Antibody swaps against a T9SS type A sorting domain

A tryptophan flanked by a serine and a tyrosine marks the site, a set of strands and loops on a T9SS type A sorting domain-containing protein from Chitinophagaceae. The binder is an antibody Fv. All structures and outcomes here are computed, and none is confirmed by experiment.

Target: MINEVLVNPDPFTNAFTLEINCNQNLHAIVRLINAEDRIVKLFSWYLLKGANITSIEDISSTVGGKCRLDVINQDGTLLHTIDVTQSN

Starting binder: VH: DVQLVESGGGLVQPGGSRKLSCAASGFTFSSYNMHWVRQAPEMGLEWVAYINNLGGNTYYGDTVKGRFTISRDNPKNTLFLQMTSLRSEDTAMYYCAREGDRDSEEFVGLRYWGQGTSVTVSS VL: NIMLTQSPSSLAVSAGERVTMSCKSTQSLLFKDLNKHFLAWYQQKPGQSPKLLIYWASTRDSGVPDRFTGSGSGTDFTLTINSVQPEDLAVYYCHQYYDTLTFGGGTKLEIK

Here is the predicted structure of the unmutated complex.
């Protein structure tokens, strides 16, 4: 379903470009969890087969650290998860 | 304050074309997915189209697929709906709508709506 | 597509009365990983655009009076107005943002 999830830059400060490569069309929910274990971004994305690119901006955090990016199917199934790093 | 202002409506003949605009202000436009929703006279709401924040992903309701094109110009903070092959059943108030904040505390489907622009398809 | 059925289609009550209206979905709107129902309620007063009242089935948007209460789970949802005011004259729509964004047919509330 999900072939690859790419984040640029990593580490990021307050924004990054997210690329998701799919082998089929998907309706996904994308979730970013910060180093304090709080959901700081949550949005839907109608993914098409092939490369899909978005930007995630205005990512607030009082501390940097390891974040988790989850790609979730509309039925609640976790399709992919990656670690990304927020710098101070 | 979030503001969405639609324009470009009016009277158009069947088979004709019309391009709607939505001017956005009060938020970073390029950070948000955008939608068009319509409402025929004395009828309910019908979702029309979706475009993601960078403009690369679009999706359409079955009733307009192949005839309508959603697009955006992020440097100009403007959302568009290009309508072609218009039919009498496309007569409606057309609303521009923004998805809720991507912050989980304020996530909602369609949080902010414009005041609408009216399209009448008639001879 | 996820279909939403609202009932009743219309009702009329006196000011101060309690009003309940229903929204039923053809499939669950529970996003299990977040434990949230992706169901919203909108108020549309005559001549105006829709205004968000309730999201996540039961969370009031900022500035919405506490007489408006959303409840329900899974496929069955309810909007309640505990003491109807004259300014509540509107059509109320439920809306799902779980997948492909659909609206219920609306419930028209009239004040006698």
């Amino acid at each position: 379903m999900i072939n690859e999830v790419l984040v640029n830059p990593d580490p990021f400060t307050n924004a990054f470009t997210l690329e998701i490569n799919c082998n089929q069309n998907l309706h996904a929910i994308v979730r970013l969890i910060n180093a304090e274990d709080r959901i700081v971004k949550l949005f839907s994305w109608y993914l098409l087969k092939g490369a899909n690119i978005t930007s995630i901006e205005d990512i607030s955090s009082t501390v940097g650290g390891k974040c988790r990016l989850d790609v979730i199917n509309q039925d609640g199934t976790l399709l992919h998860t990656i670690d990304v790093t927020q710098s101070n | 304050d979030v503001q969405l202002v639609e324009s470009g409506g009016g009277l158009v003949q069947p088979g004709g074309s019309r391009k709607l605009s939505c001017a956005a202000s009060g938020f970073t436009f390029s950070s948000y997915n955008m939608h068009w929703v319509r409402q025929a006279p004395e009828m309910g709401l019908e979702w029309v189209a979706y475009i993601n924040n960078l403009g690369g992903n679009t999706y359409y309701g079955d009733t307009v697929k192949g005839r309508f094109t959603i697009s955006r110009d992020n440097p100009k903070n403007t959302l568009f709906l290009q309508m072609t092959s218009l039919r009498s059943e496309d007569t409606a108030m057309y609303y521009c709508a923004r998805e809720g904040d991507r912050d989980s505390e304020e996530f909602v489907g369609l949080r902010y709506w414009g005041q609408g622009t009216s399209v009448t398809v008639s001879s | 597509n996820i279909m939403l059925t609202q009932s009743p289609s219309s009702l009329a009550v006196s000011a101060g009365e309690r009003v309940t209206m229903s929204c039923k979905s053809t499939q669950s709107l529970l996003f299990k990983d977040l434990n949230k129902h992706f169901l919203a309620w909108y108020q549309q007063k005559p001549g105006q655009s829709p205004k968000l009242l309730i999201y996540w089935a039961s969370t009031r948007d900022s500035g919405v009076p506490d007489r408006f209460t959303g409840s329900g789970s899974g496929t069955d949802f309810t909007l309640t107005i505990n003491s109807v005011q004259p300014e509540d004259l509107a059509v109320y729509y439920c809306h799902q943002y779980y997948d492909t964004l659909t609206f219920g047919g609306g419930t028209k509330l009239e004040i006698k």

Numbering runs sequentially along each chain. Binder residues are labelled heavy or light, and unlabelled residues are the target's. Each variant is made from and compared with the template, the best design so far.

Following D to Q at position 103 and F to L at position 107 in heavy CDR-H3, the binder is predicted to bind about as tightly as the template. Both residues at heavy 103 only graze the target. The leucine keeps the phenylalanine's packing on L42 and adds F43, so a ring seems optional here. The template stays.

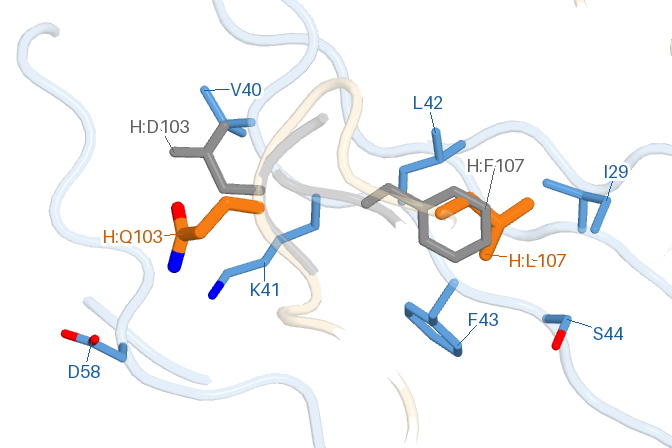
Heavy F107L and D103Q near K41, L42 and F43, with old side chains gray, new ones orange and target residues blue. Only one of the repeated predictions is pictured each time, with dashes for its possible hydrogen bonds; a bond that most other predictions lack is treated as absent in the text.

The swap of N to W at position 52 in heavy CDR-H2 is predicted to hurt binding badly. The asparagine lies just within reach of W45, I53 and T54, while the variant has no reliable placement. The bulky indole probably lacks room.

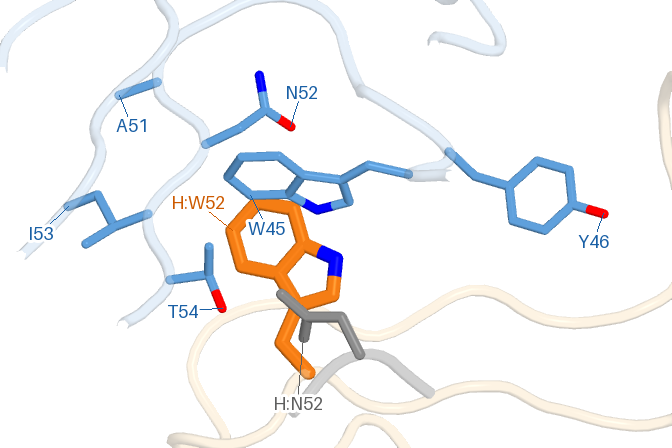
Heavy N52W near W45, I53 and T54.

The variant with T to P at position 28 in heavy CDR-H1 is expected to perform on par with the template. The threonine only brushes E57 and the proline makes no lasting contact, so little seems at stake. The swap is not kept.

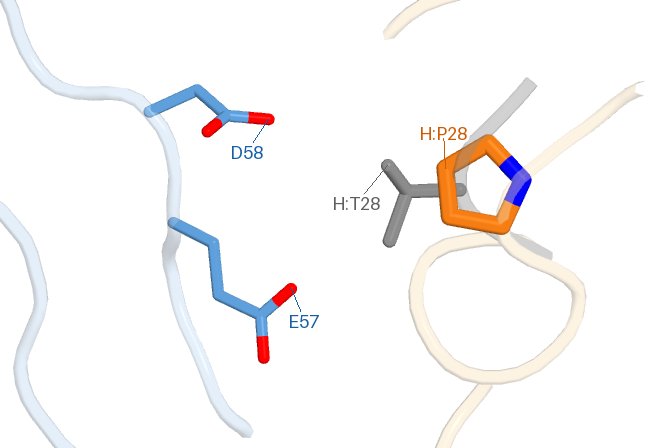
Heavy T28P near E57 and D58.

Following S to F at position 104 in heavy CDR-H3, predicted binding is much tighter. The serine rests against I39 and hydrogen-bonds to its backbone. The phenylalanine covers both I39 and L42 and pairs its backbone with that of V40. Burying these greasy side chains plausibly drives the gain, and this variant becomes the template.

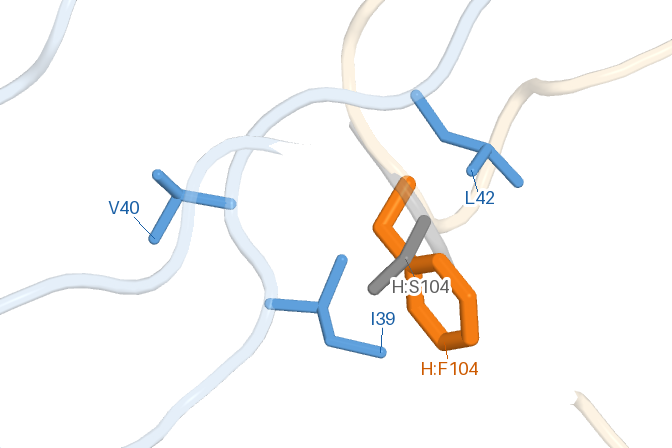
Heavy S104F with I39, V40 and L42.

Changing R to D at position 102 in heavy CDR-H3 greatly harms modelled binding. The arginine pairs backbones with L42, lies against F43 and hydrogen-bonds to T54 and the S55 backbone. A short acid presumably cannot span these strands, and the variant finds no dependable pose.

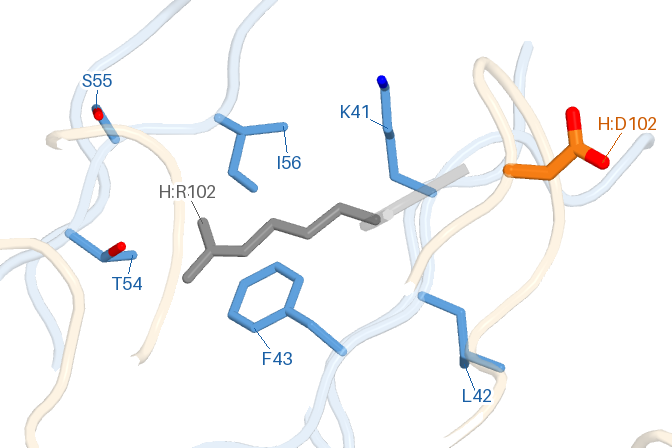
Heavy R102D laid onto the earlier pose, near L42, F43, T54 and S55.

The variant with N to T at position 57 in heavy CDR-H2 and D to Y at position 101 in CDR-H3 is predicted to perform far worse. The asparagine packs against W45 and hydrogen-bonds to it, N52 and the Y46 backbone, while the aspartate hardly reaches L42. The variant cannot be placed with confidence, and either swap could be responsible.

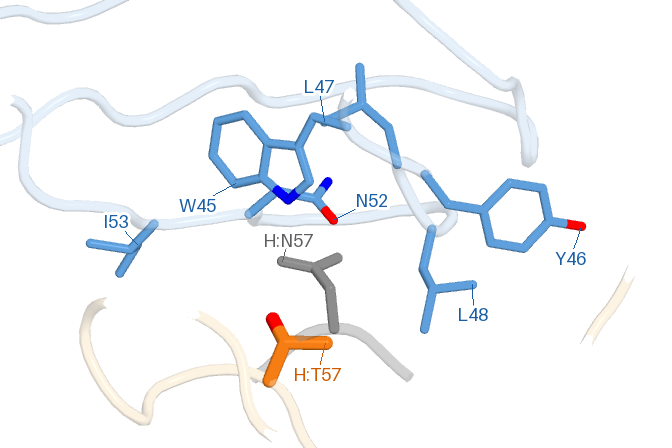
Heavy N57T near W45, Y46 and N52.

Following T to H at position 28 in heavy CDR-H1 and N to D at position 52 in CDR-H2, the binder is expected to bind more tightly. The histidine hydrogen-bonds to E57, where the threonine had no stable contact. The aspartate trades the asparagine's bond to the I53 backbone for one to W45, whose indole NH suits an acceptor, and heavy N57 shifts from W45 to L48. The swaps share the credit and both enter the template.

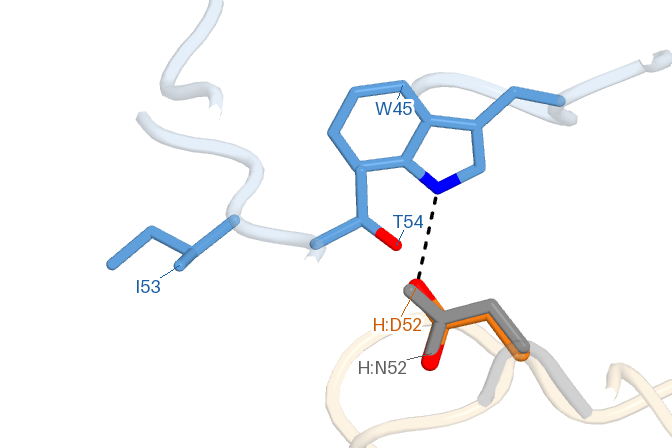
Heavy N52D with W45, I53 and T54.

Swapping F to I at position 31 in light CDR-L1 and Y to V at position 97 in CDR-L3 sharply weakens predicted binding. The phenylalanine spreads over I29, I72, Q74 and G76, but the isoleucine reaches only I29. The valine loses the tyrosine's faint touch on Q74. The missing phenyl ring is the likelier cause, though it is not tested alone.

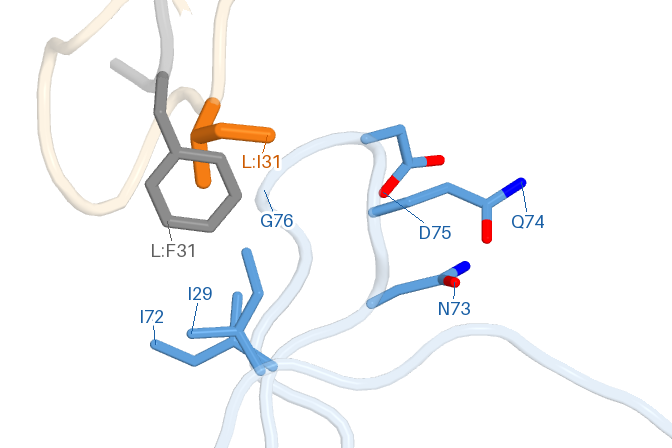
Light F31I near I29, I72, Q74 and G76.

The variant with N to V at position 57 in heavy CDR-H2 and D to G at position 103 in CDR-H3 falls far below the template in the prediction. Valine lacks the amide that bonds to N52 and the Y46 backbone, and glycine removes a salt bridge that the aspartate now makes with K41. No trustworthy pose emerges. Both replacements of heavy N57 suggest its amide matters, but each comes with another swap.

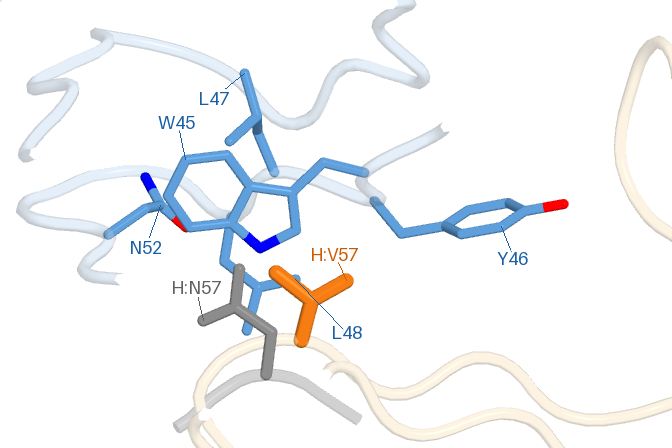
Heavy N57V laid onto the earlier pose, near Y46, L48 and N52.

Following N to S at position 53 in heavy CDR-H2 and F to Y at position 107 in CDR-H3, modelled binding is weaker. The asparagine hydrogen-bonds to T54 and S55, the shorter serine only to T54. The tyrosine packs on L42 and F43 as before, but brings a hydroxyl to a nonpolar patch. Either could account for the loss.

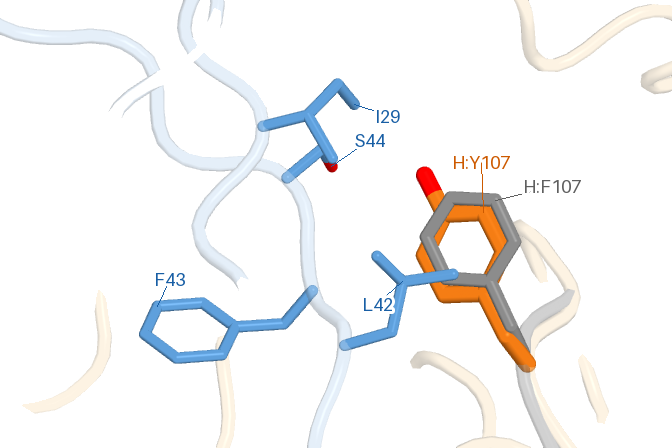
Heavy F107Y with L42 and F43.

The swap of D to E at position 52 in heavy CDR-H2 is predicted to hurt binding severely. The glutamate keeps the hydrogen bond to W45 and also packs against it, so the contacts do not explain the drop. Together with the tryptophan result, it suggests room for only a short side chain.

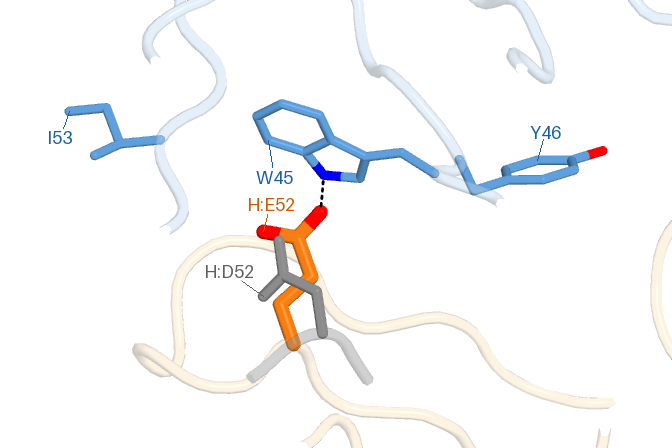
Heavy D52E with W45, Y46 and I53.

The variant with Y to F at position 50 in heavy CDR-H2 and L to Y at position 34 in light CDR-L1 is expected to perform far worse. Heavy 50 still packs on Y46. Light 34 leaves L42 to bond with R31 and rest on I39, while light F31 slips off I29, Q74 and G76. The larger residue may disturb the light loop, though the lost heavy-chain hydroxyl could also count.

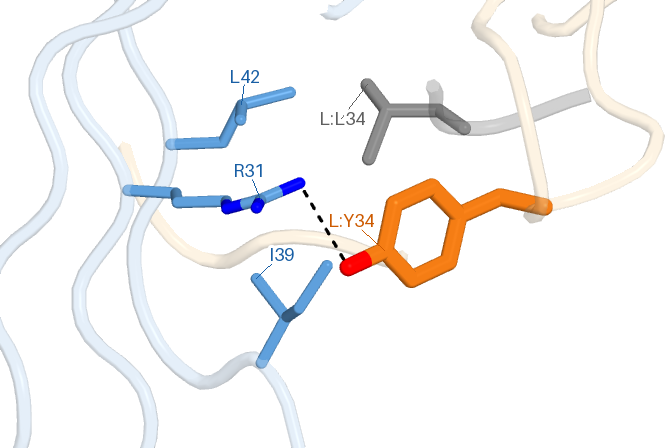
Light L34Y near R31, I39 and L42.

Following D to A at position 103 in heavy CDR-H3 and D to G at position 33 in light CDR-L1, the binder is predicted to bind less tightly. Heavy 103 loses its salt bridge to K41 and merely skims V40. Light 33 trades its salt bridge to R31 for a backbone hydrogen bond. The lost charge pairs probably contribute, though their shares cannot be separated.

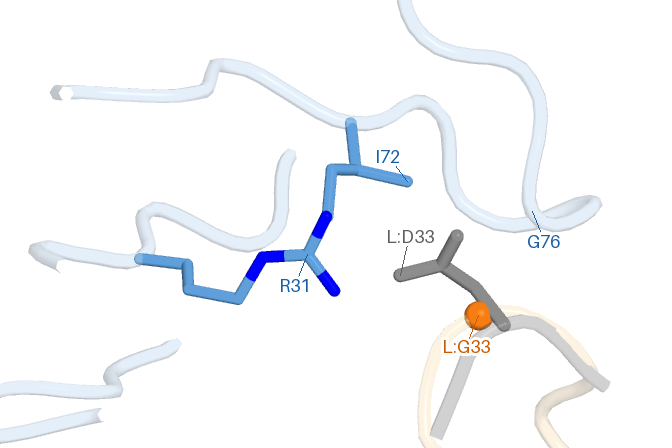
Light D33G near R31, I72 and G76.

Swapping N to G at position 53 in heavy CDR-H2 and R to E at position 102 in CDR-H3 does great harm to computed binding. Both positions let go of the target, including T54 and S55, and heavy D103 and F104 lose their hold on K41, I39 and V40. As with the earlier aspartate, an acid seems a poor substitute for the arginine, although the glycine may add to the damage.

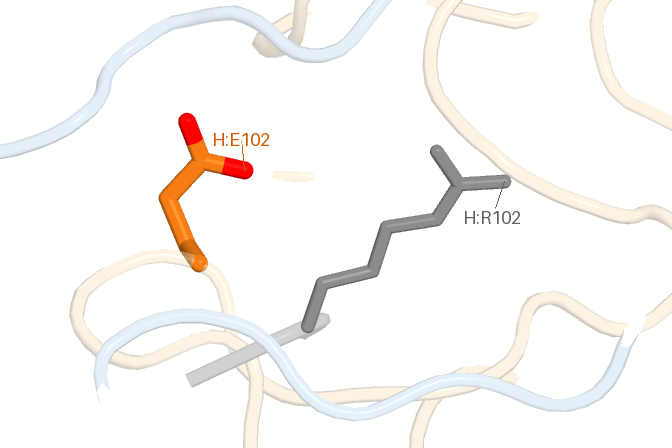
Heavy R102E, with the old binder laid onto the new pose and no target residue close enough to draw.

The variant with D to P at position 99 in light CDR-L3 is predicted to outperform the template. The proline keeps the aspartate's packing on Q74 and now bonds to H27 through its backbone. Light Y98 gains a bond to the H27 backbone and heavy F107 reaches I29 and S44, though light T100 releases Y46. Proline may steady the loop in a useful shape, and it joins the template.

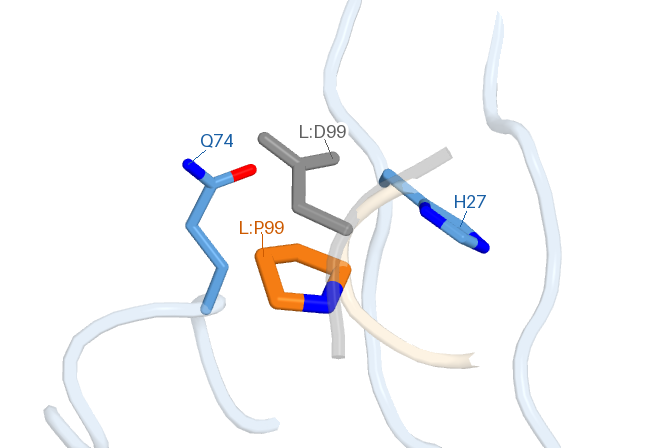
Light D99P with H27 and Q74.

Following S to R at position 31 in heavy CDR-H1 and Y to H at position 50 in CDR-H2, expected binding is weaker. The arginine turns a hydrogen bond to E57 into salt bridges with E57 and D58. The histidine, however, loses the tyrosine's packing on Y46 and its bond to that backbone, which perhaps outweighs the new charge pairs.

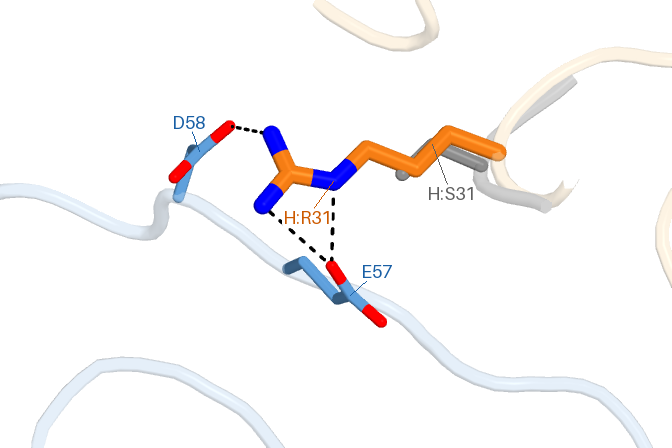
Heavy S31R with E57 and D58.

The swap of L to N at position 34 in light CDR-L1 hurts predicted binding. The leucine packs on L42, whereas the polar asparagine finds no steady partner, and light F31 drifts from Q74 and G76 toward L42. As with the tyrosine, losing this leucine seems to unsettle its neighbour.

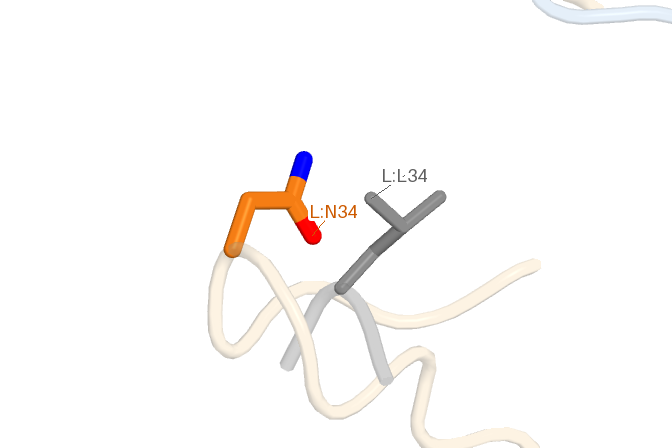
Light L34N, with the old binder laid onto the new pose and no target residue near enough to show.

The variant with D to L at position 33 in light CDR-L1 and P to K at position 99 in CDR-L3 is expected to perform worse. The leucine packs on I72 but replaces the R31 salt bridge with a backbone hydrogen bond. The lysine stays against Q74 but drops the proline's bond to H27. Either loss could explain the result.

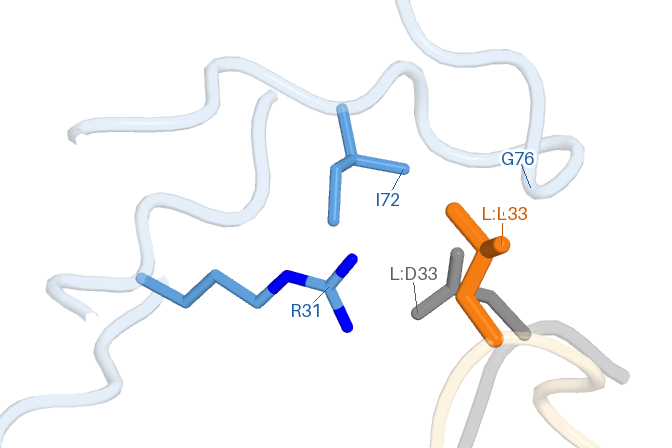
Light D33L near R31, I72 and G76.

The best design carries heavy T to H at position 28, N to D at position 52 and S to F at position 104, plus light D to P at position 99. It has a confidently modelled interface and is predicted to bind far better than the start.

Final binder: VH: DVQLVESGGGLVQPGGSRKLSCAASGFHFSSYNMHWVRQAPEMGLEWVAYIDNLGGNTYYGDTVKGRFTISRDNPKNTLFLQMTSLRSEDTAMYYCAREGDRDFEEFVGLRYWGQGTSVTVSS VL: NIMLTQSPSSLAVSAGERVTMSCKSTQSLLFKDLNKHFLAWYQQKPGQSPKLLIYWASTRDSGVPDRFTGSGSGTDFTLTINSVQPEDLAVYYCHQYYPTLTFGGGTKLEIK

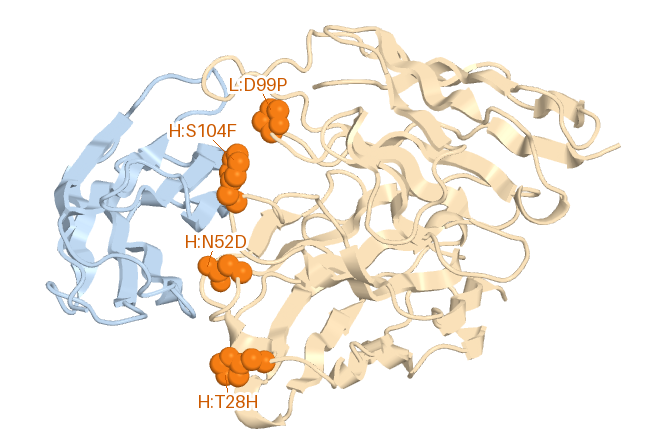
The final complex, with the target pale blue, the binder pale orange and changed side chains as orange spheres.

The predictions favor hydrophobic cover for I39, L42, F43 and I29, supplied by heavy F104 and F107 and light L34 and F31. They favor a long arginine at heavy 102 reaching across to T54 and S55, a short acceptor at heavy 52 beside W45, and proline at light 99 near H27. With less certainty, because those swaps come in pairs, they favor heavy Y50 on Y46, asparagines at heavy 53 and 57, heavy H28 by E57, and aspartates at heavy 103 and light 33 facing K41 and R31. They argue against longer residues at heavy 52, acids at heavy 102, polar residues at light 34, and any swap that pulls light F31 from its patch.